User: A tryptophan sits on a strand at this site of an HTH arsR-type domain-containing protein. I want to follow how a 66-residue minibinder fares against it as the binder's side chains are swapped.

Target: MELEQRVAELERRLTALERQDRESPRLGDGDFWALNGLKQQLADVGEAAADGGVLFTGAVRLPTGEQYEWQYGALTGALLEEEGTGDEERPDDASATADSLAALGHPVRLRLLREILGGRRTAAELAALDAVGTTGQIYHHLRQLTGAGWLHTAGRGRYEVSAARVVPLLVVLAAARP

Starting binder: MRRVRPDEIFNLEGFQLLRVRRPEDGRVYNILEDPDGDVLFATINGDPDELSDDPEVIAAARRILR

Folding the sequences together gives this model.
Amino acid sequence: MELEQRVAELERRLTALERQDRESPRLGDGDFWALNGLKQQLADVGEAAADGGVLFTGAVRLPTGEQYEWQYGALTGALLEEEGTGDEERPDDASATADSLAALGHPVRLRLLREILGGRRTAAELAALDAVGTTGQIYHHLRQLTGAGWLHTAGRGRYEVSAARVVPLLVVLAAARP
Amino acid sequence: MRRVRPDEIFNLEGFQLLRVRRPEDGRVYNILEDPDGDVLFATINGDPDELSDDPEVIAAARRILR
């Protein structure tokens, strides 16, 4: 009697856990759940969104234990205009976007960014890595990344990816794969 | 002082919603930025569906975004 009730209870709990797993996002006709959500938001905007848009999101836990969630969307028309929109057609805005992207266009700088996200935050820690160059070259790379807004100094000689740019950086890394 | 839910903001016009948890201080930040990069609403350890424009909360959120 007592044993049979305990087995039945365990079976009910197992079934509930298995159902919980099956209620995760599914493949198949629902594979486009994120795209369908975007299309609904575009429809809610109406004529201003006739040319569509993009949506980026991430939910990330870094090896350091830091957690970031981020969402950003923009309409196609706004993205095809240069940043700085309207009467703010300054070369600095267009140059800043290009400089930000150009800073990522080097394998050593990308590796340094990944190591910093992983918890290696000082030039000394980074210099201990193989195949990253001399200490002087590492400082040069860190200055390039800081000047482009990907890194900032956090005191005590440490570098961190800016909190607002952690998920965007990961999105760029994912999207830039050939 | 206003309070908003994140899903009441139309995010396809360049608004950014960010949530940050830092182990060193144990705080959870929920931050909404407008398209110009200004923090409009935020909360610290509060209800993520009730963001606030309290100036002290906004200033603290700006500090962690640097």

What kind of evidence is there?

Advisor: Every structure and outcome here is computed, and none is measured in an experiment. Each design is compared with the current lead, the best one up to that point.

User: The starting binder has no reliable placement on the target, so its Leu18 has no clear partners. Should L18F be avoided?

Advisor: No, it boosts predicted binding greatly and gives us a new lead. Phe18, on the binder's second strand, rests against target Trp70 and Ala164. A broad aromatic ring probably covers the tryptophan better than leucine does.

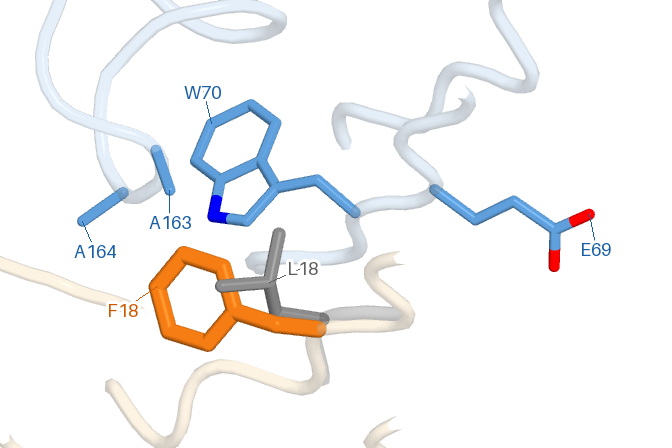
L18F beside target Glu69, Trp70, Ala163 and Ala164, with the old side chain gray, the new one orange and target residues blue. Only one of the repeated predictions is pictured each time, with dashes for its possible hydrogen bonds; the text counts only contacts that most of the models share.

User: On the same strand, binder Arg21 lies against target Gln67, and their backbones hydrogen-bond. Would you expect R21S to destabilise the complex?

Advisor: No, the complex is predicted to be stabilised, and the swap is kept. Serine retains the backbone bond without the packing, which suggests that strand pairing here needs no long side chain.

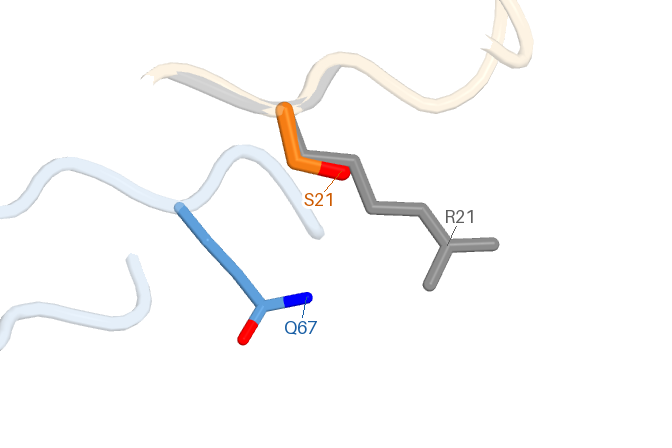
R21S beside target Gln67.

User: Ile64, in the binder's helix, only grazes target Ala163. If the current lead acquires I64T, which direction would binding move?

Advisor: Probably nowhere; the prediction stays flat and the lead stands. Threonine grazes the same alanine, so this contact seems to matter little. Elsewhere, binder Leu17 meets target Gln71, while binder Arg22 loses its hydrogen bond to target Tyr68.

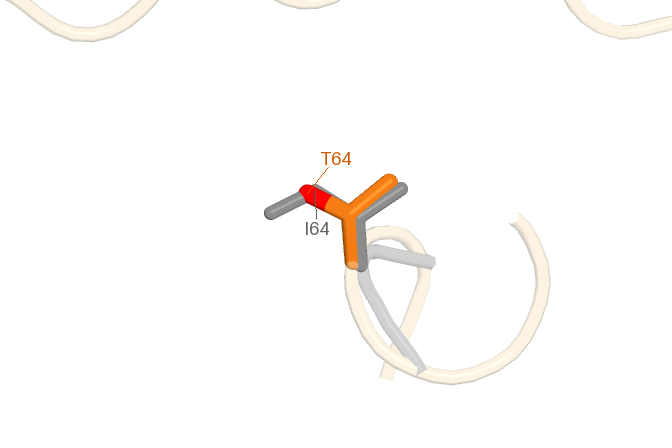
I64T, with no target residue near enough to draw.

User: Binder Leu17 pairs its backbone with target Gln71, and binder Leu65, in the helix, both bonds to the backbone of target Ala164 and rests on it. Quick sanity check on L17F+L65F: gain, loss, or wash?

Advisor: A large predicted loss. Binder Phe17 keeps its pairing, but Phe65 lies against target Ala163 and Ala164 without the backbone bond. Binder Arg22 trades its links to target Glu66 and Tyr68 for a salt bridge with target Glu160, which also comes near the like-charged binder Glu24. Added bulk may disturb the fit, though neither swap can be singled out.

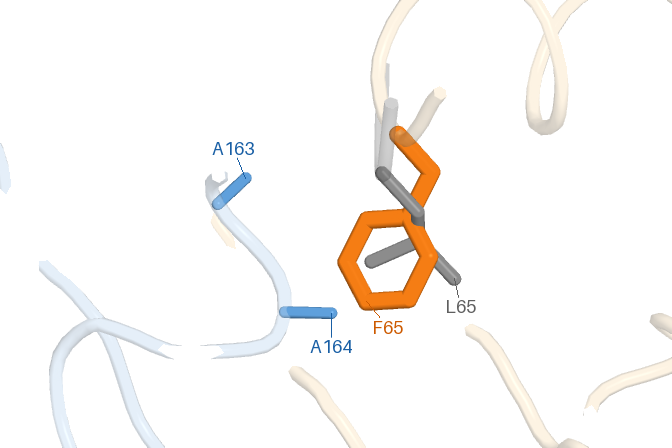
L65F beside target Ala163 and Ala164.

User: Glu33, on the binder's third strand, has no lasting contact with the target. If E33M were adopted, would it be worth keeping?

Advisor: Not especially; predicted binding barely changes, so it is left out. Methionine finds no partner either, which probably explains the indifference, although binder Leu65 picks up contact with target Ala163.

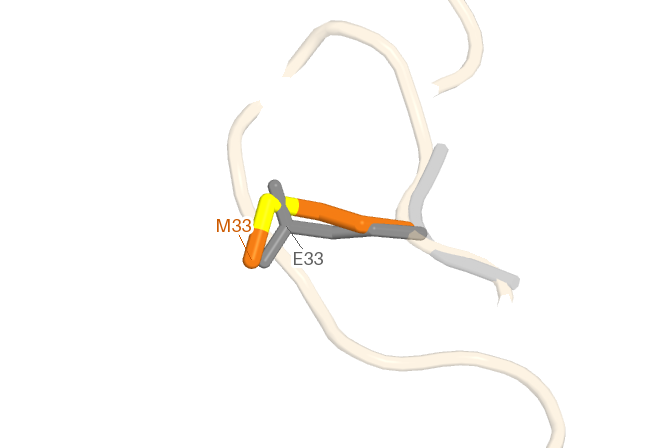
E33M, with no target residue within drawing range.

User: Ser52, on the binder's fifth strand, also lacks a regular partner on the target. Should S52L be avoided?

Advisor: Not necessarily; it is predicted to be neutral here, and the current lead stays. Leucine does not engage the target either.

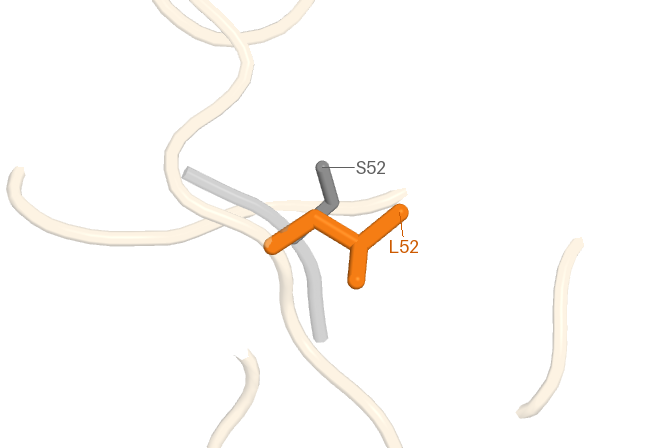
S52L, with no target residue close enough to show.

User: Binder Phe18 sits against target Trp70 and Ala164. Would you expect the reversal, F18L, to destabilise the complex?

Advisor: Yes, the modelled complex is strongly destabilised, so phenylalanine stays. Leucine reaches the same residues, suggesting that what counts is how well the larger, flatter ring fits against them.

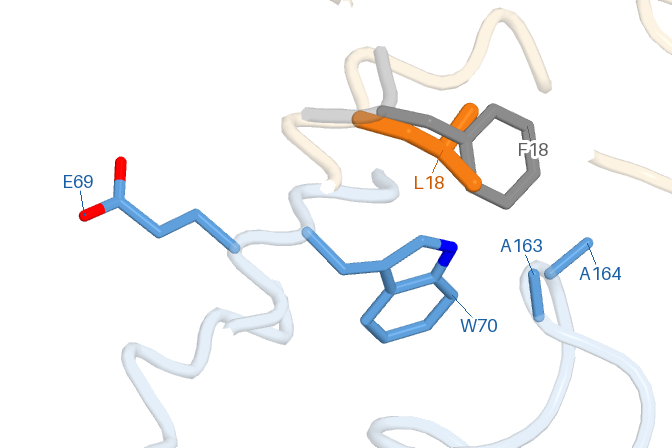
F18L beside target Glu69, Trp70, Ala163 and Ala164.

User: In a binder loop, Glu8 has no steady partner, while Leu12 nestles among target Leu38, Gln41, Leu42, Gly73 and Leu75 and bonds to the last one's backbone. Binder Leu17 pairs with target Gln71. If the current lead acquires E8D+L12D+L17F, which way would binding move?

Advisor: Sharply downward in the prediction, so the design is dropped. Neither aspartate holds a target contact, and binder Phe17 only brushes target Trp70 and Gln71. The binder shifts: its Gly14 loses a backbone bond to target Gly73, its Ile9 meets target Gln41 and Gln71, and its Phe10 meets target Leu38. A charge facing a leucine-rich patch is a plausible cause, but the swaps are not separated.

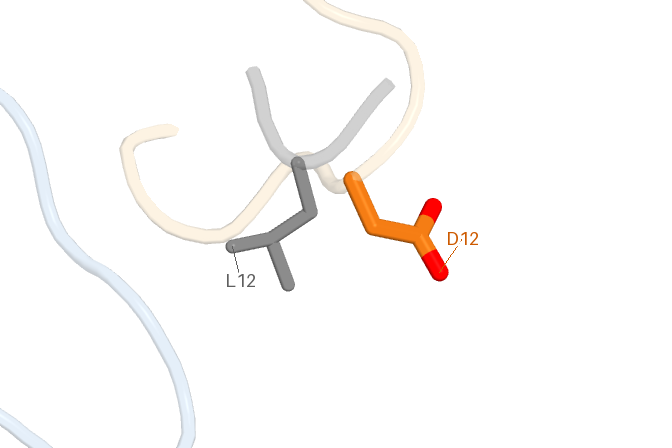
L12D, with the old binder laid onto the new pose and no target residue near enough to draw.

User: Binder Asp7 is a loop residue with no stable target contact, and binder Ile64 skims target Ala163. Quick check on D7S+I64T: gain, loss, or wash?

Advisor: A predicted gain, and both swaps join the current lead. Neither new side chain adds a contact, but the binder's loop settles differently: its Phe10 meets target Gln71, its Glu13 meets target Leu75, and its Leu12 exchanges packing against that leucine for a backbone bond to target Ala74. Binder Arg22 loses its bond to target Tyr68. Since I64T alone is neutral, D7S may be responsible, by itself or in combination.

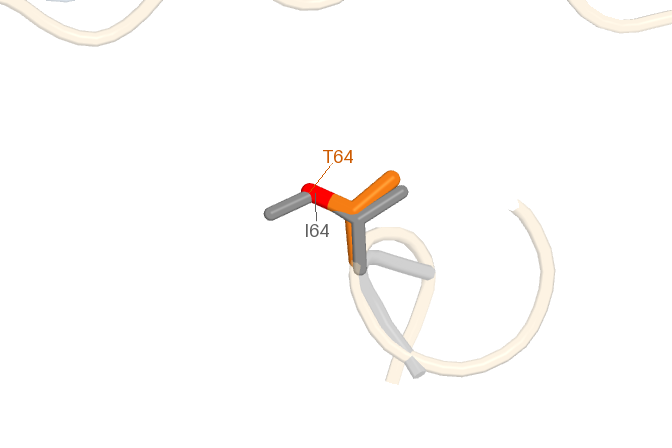
I64T, with no target residue in drawing range.

User: Binder Leu12 occupies the patch around target Leu38 and Leu42, binder Ser21 pairs with target Gln67, and binder Glu24, in a loop, is near the like-charged target Glu66. Would L12N+S21R+E24D be worth keeping?

Advisor: No, predicted binding declines steeply, and the binder no longer has a dependable pose. The design puts a polar group at a greasy patch, undoes the helpful R21S and retains the negative charge. The first two are reasonable suspects, with their shares unknown.

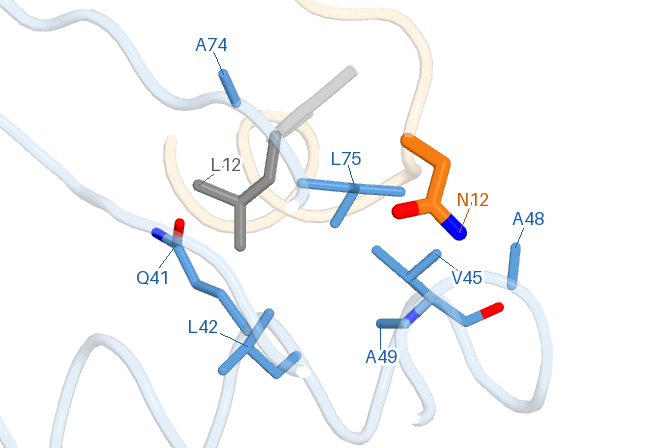
L12N, with the variant laid onto the earlier design's pose, near target Gln41, Leu42, Val45, Ala74 and Leu75.

User: Binder Phe10 leans on target Gln71. Should F10G, on its own, be avoided?

Advisor: Yes, predicted binding drops a long way, and the lead is unchanged. Glycine makes no lasting contact. Binder Asn11 gains a hydrogen bond to target Gln41 and binder Leu12 regains packing with target Leu75, but its backbone bonds to target Ala74 and Leu75 go, as does the contact from binder Glu13. Glycine may loosen the loop in this sequence.

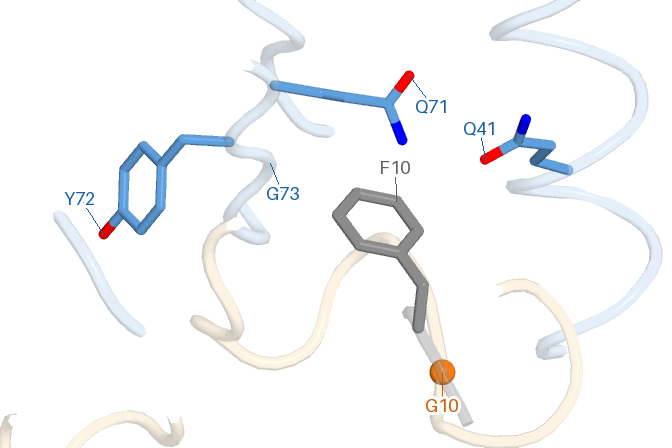
F10G beside target Gln41, Gln71, Tyr72 and Gly73.

User: Binder Pro6 sits in the loop without a consistent target partner. Would you expect P6L+F10G, which again removes the ring from target Gln71, to destabilise the complex?

Advisor: Yes, it is predicted to be heavily destabilised, and the pair is not kept. Neither new residue engages the target. Binder Asn11 now hydrogen-bonds to target Gln41 and Gln71, but that apparently cannot offset the same losses at target Ala74 and Leu75.

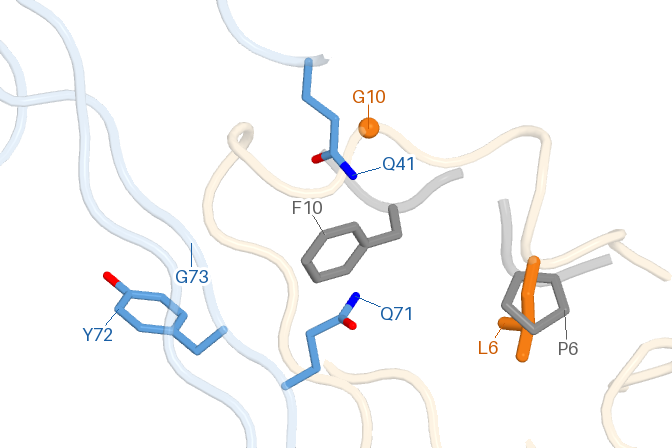
P6L+F10G, with target Gln41, Gln71, Tyr72 and Gly73.

User: Binder Leu12 fills its hydrophobic patch, binder Leu17 pairs with and rests on target Gln71, and binder Ser21 pairs with target Gln67. Supposing the current lead acquires L12N+L17A+S21R, where would binding go?

Advisor: Far downward, by prediction, so the lead holds. No trustworthy pose remains from which to read contacts. Losing both leucines plausibly strips away important packing, and the returning arginine may add to the cost.

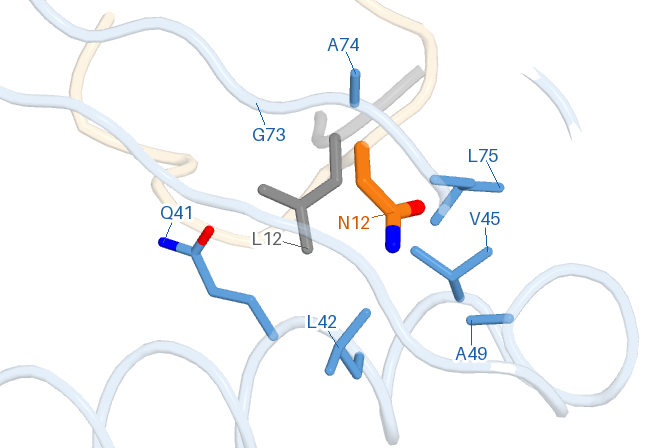
L12N, with the variant laid onto the earlier design's pose, near target Gln41, Leu42, Val45, Gly73 and Leu75.

User: Binder Phe10 touches target Gln71, binder Gly14 bonds to the backbone of target Gly73, and binder Leu65 does so with target Ala163 and Ala164. Sanity check on F10I+G14Y+L65P: gain, loss, or wash?

Advisor: A heavy predicted loss, and the design is set aside. Its placement is uncertain, so only general chemistry offers reasons. Tyrosine may crowd a spot where the backbones approach closely, and proline lacks an amide hydrogen and can distort a helix. No single swap can be blamed.

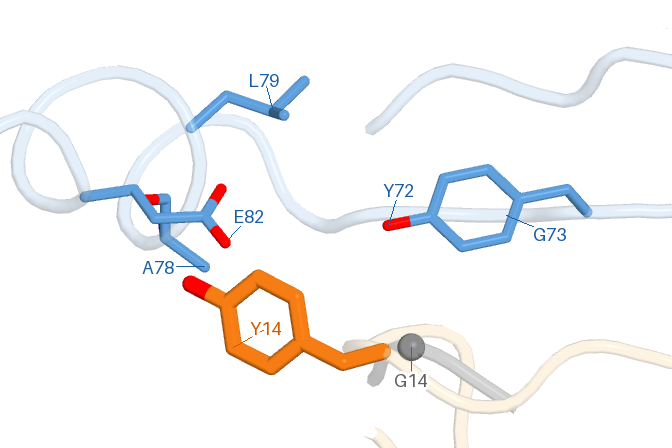
G14Y, with target Tyr72, Gly73, Ala78, Leu79 and Glu82.

User: Binder Pro6 and Ser52 have no steady target partners, while binder Phe10 lies on target Gln71. If P6L+F10G+S52L were adopted, would it be worth keeping?

Advisor: Yes, predicted binding improves, and this becomes the current lead. None of the new residues holds a target contact. Binder Asn11 rests on target Gln41 and hydrogen-bonds to it and to Gln71, while binder Leu12 loses its bond to target Ala74 and binder Glu13 leaves target Leu75. Only S52L separates this design from the much poorer P6L+F10G, yet it is neutral alone on an earlier lead. The swaps seem to depend on one another, in a way the contacts do not explain.

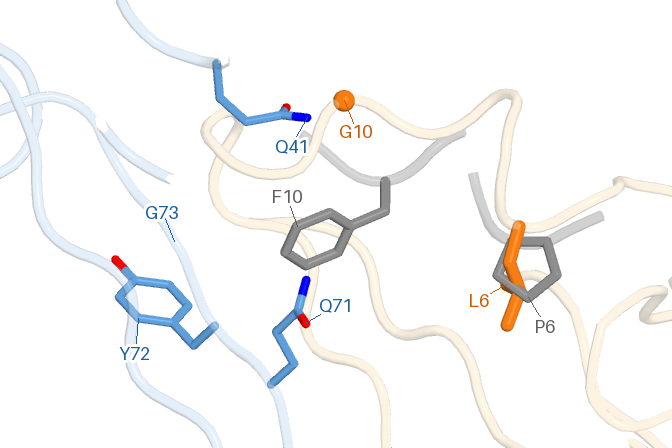
The P6L and F10G swaps, with target Gln41, Gln71, Tyr72 and Gly73.

User: Gln16, on the binder's second strand, hydrogen-bonds to target Trp70 and lies against target Tyr72. Should Q16M be avoided?

Advisor: Yes, predicted binding drops, so glutamine stays. Methionine touches both aromatic rings but loses the hydrogen bond, and the extra packing apparently does not repay it.

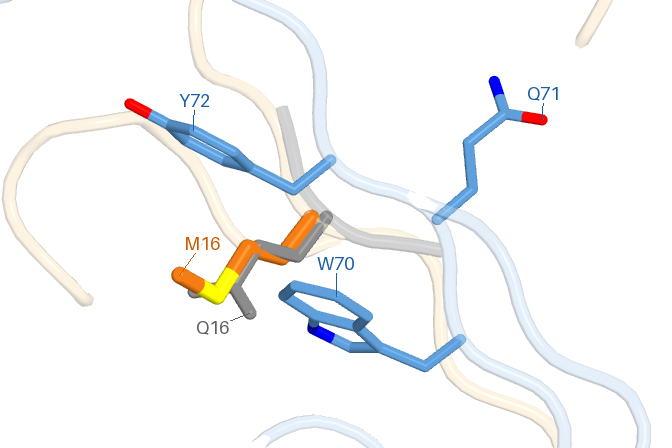
Q16M beside target Trp70, Gln71 and Tyr72.

User: Binder Asn11 bonds to target Gln41 and Gln71, and binder Leu12 sits among target Leu38, Gln41, Leu42, Gly73 and Leu75. Would you expect N11H+L12S to destabilise the complex?

Advisor: Yes, the modelled complex is greatly destabilised, and neither swap is kept. Binder His11 contacts target Gln41 and Leu55 and bonds to the backbone of target Gly73, but the bonds to the glutamines disappear. Binder Ser12 merely skims target Leu42, Val45, Gly73 and Leu75. An underfilled patch and the lost hydrogen bonds could both contribute.

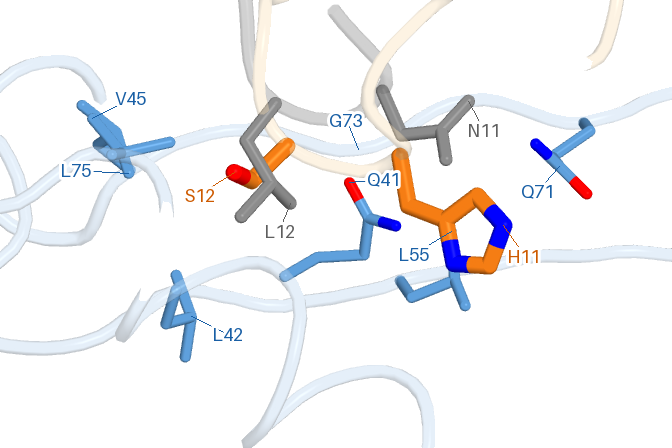
N11H+L12S beside target Gln41, Leu42, Val45, Leu55, Gln71, Gly73 and Leu75.

User: Which design is best overall?

Advisor: The one carrying P6L+D7S+F10G+L18F+R21S+S52L+I64T. It is predicted to bind far better than the start, with a confidently modelled interface.

Final binder: MRRVRLSEIGNLEGFQLFRVSRPEDGRVYNILEDPDGDVLFATINGDPDELLDDPEVIAAARRTLR

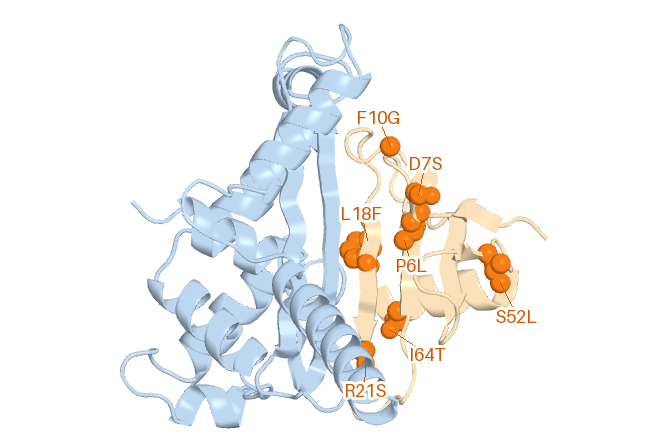
The whole final complex, with the target pale blue, the binder pale orange and side chains that differ from the start as orange spheres.

User: So what does this target want from a binder?

Advisor: The predictions favor a strand laid alongside the target's own, with binder Gly14, Leu17, Arg19 and Ser21 pairing backbones with target Gly73, Gln71, Glu69 and Gln67. Single swaps support an aromatic ring at binder position 18 against target Trp70, a hydrogen-bonding glutamine at 16 for that same tryptophan, and small serine over arginine at 21.

Beside the strand, they favor hydrophobic leucine at binder position 12, facing target Leu38, Leu42 and Leu75, with the amide of binder Asn11 reaching target Gln41 and Gln71. Binder Leu65 adds backbone bonds to target Ala163 and Ala164.

They disfavor leucine at binder position 18 and methionine at 16. Designs with polar or charged residues at 12, tyrosine at 14, or replacements for the leucines at 17 and 65 also fare badly, though that evidence comes only from combined swaps. Glycine at 10 is favored only with leucines at both 6 and 52, so those are best carried over together.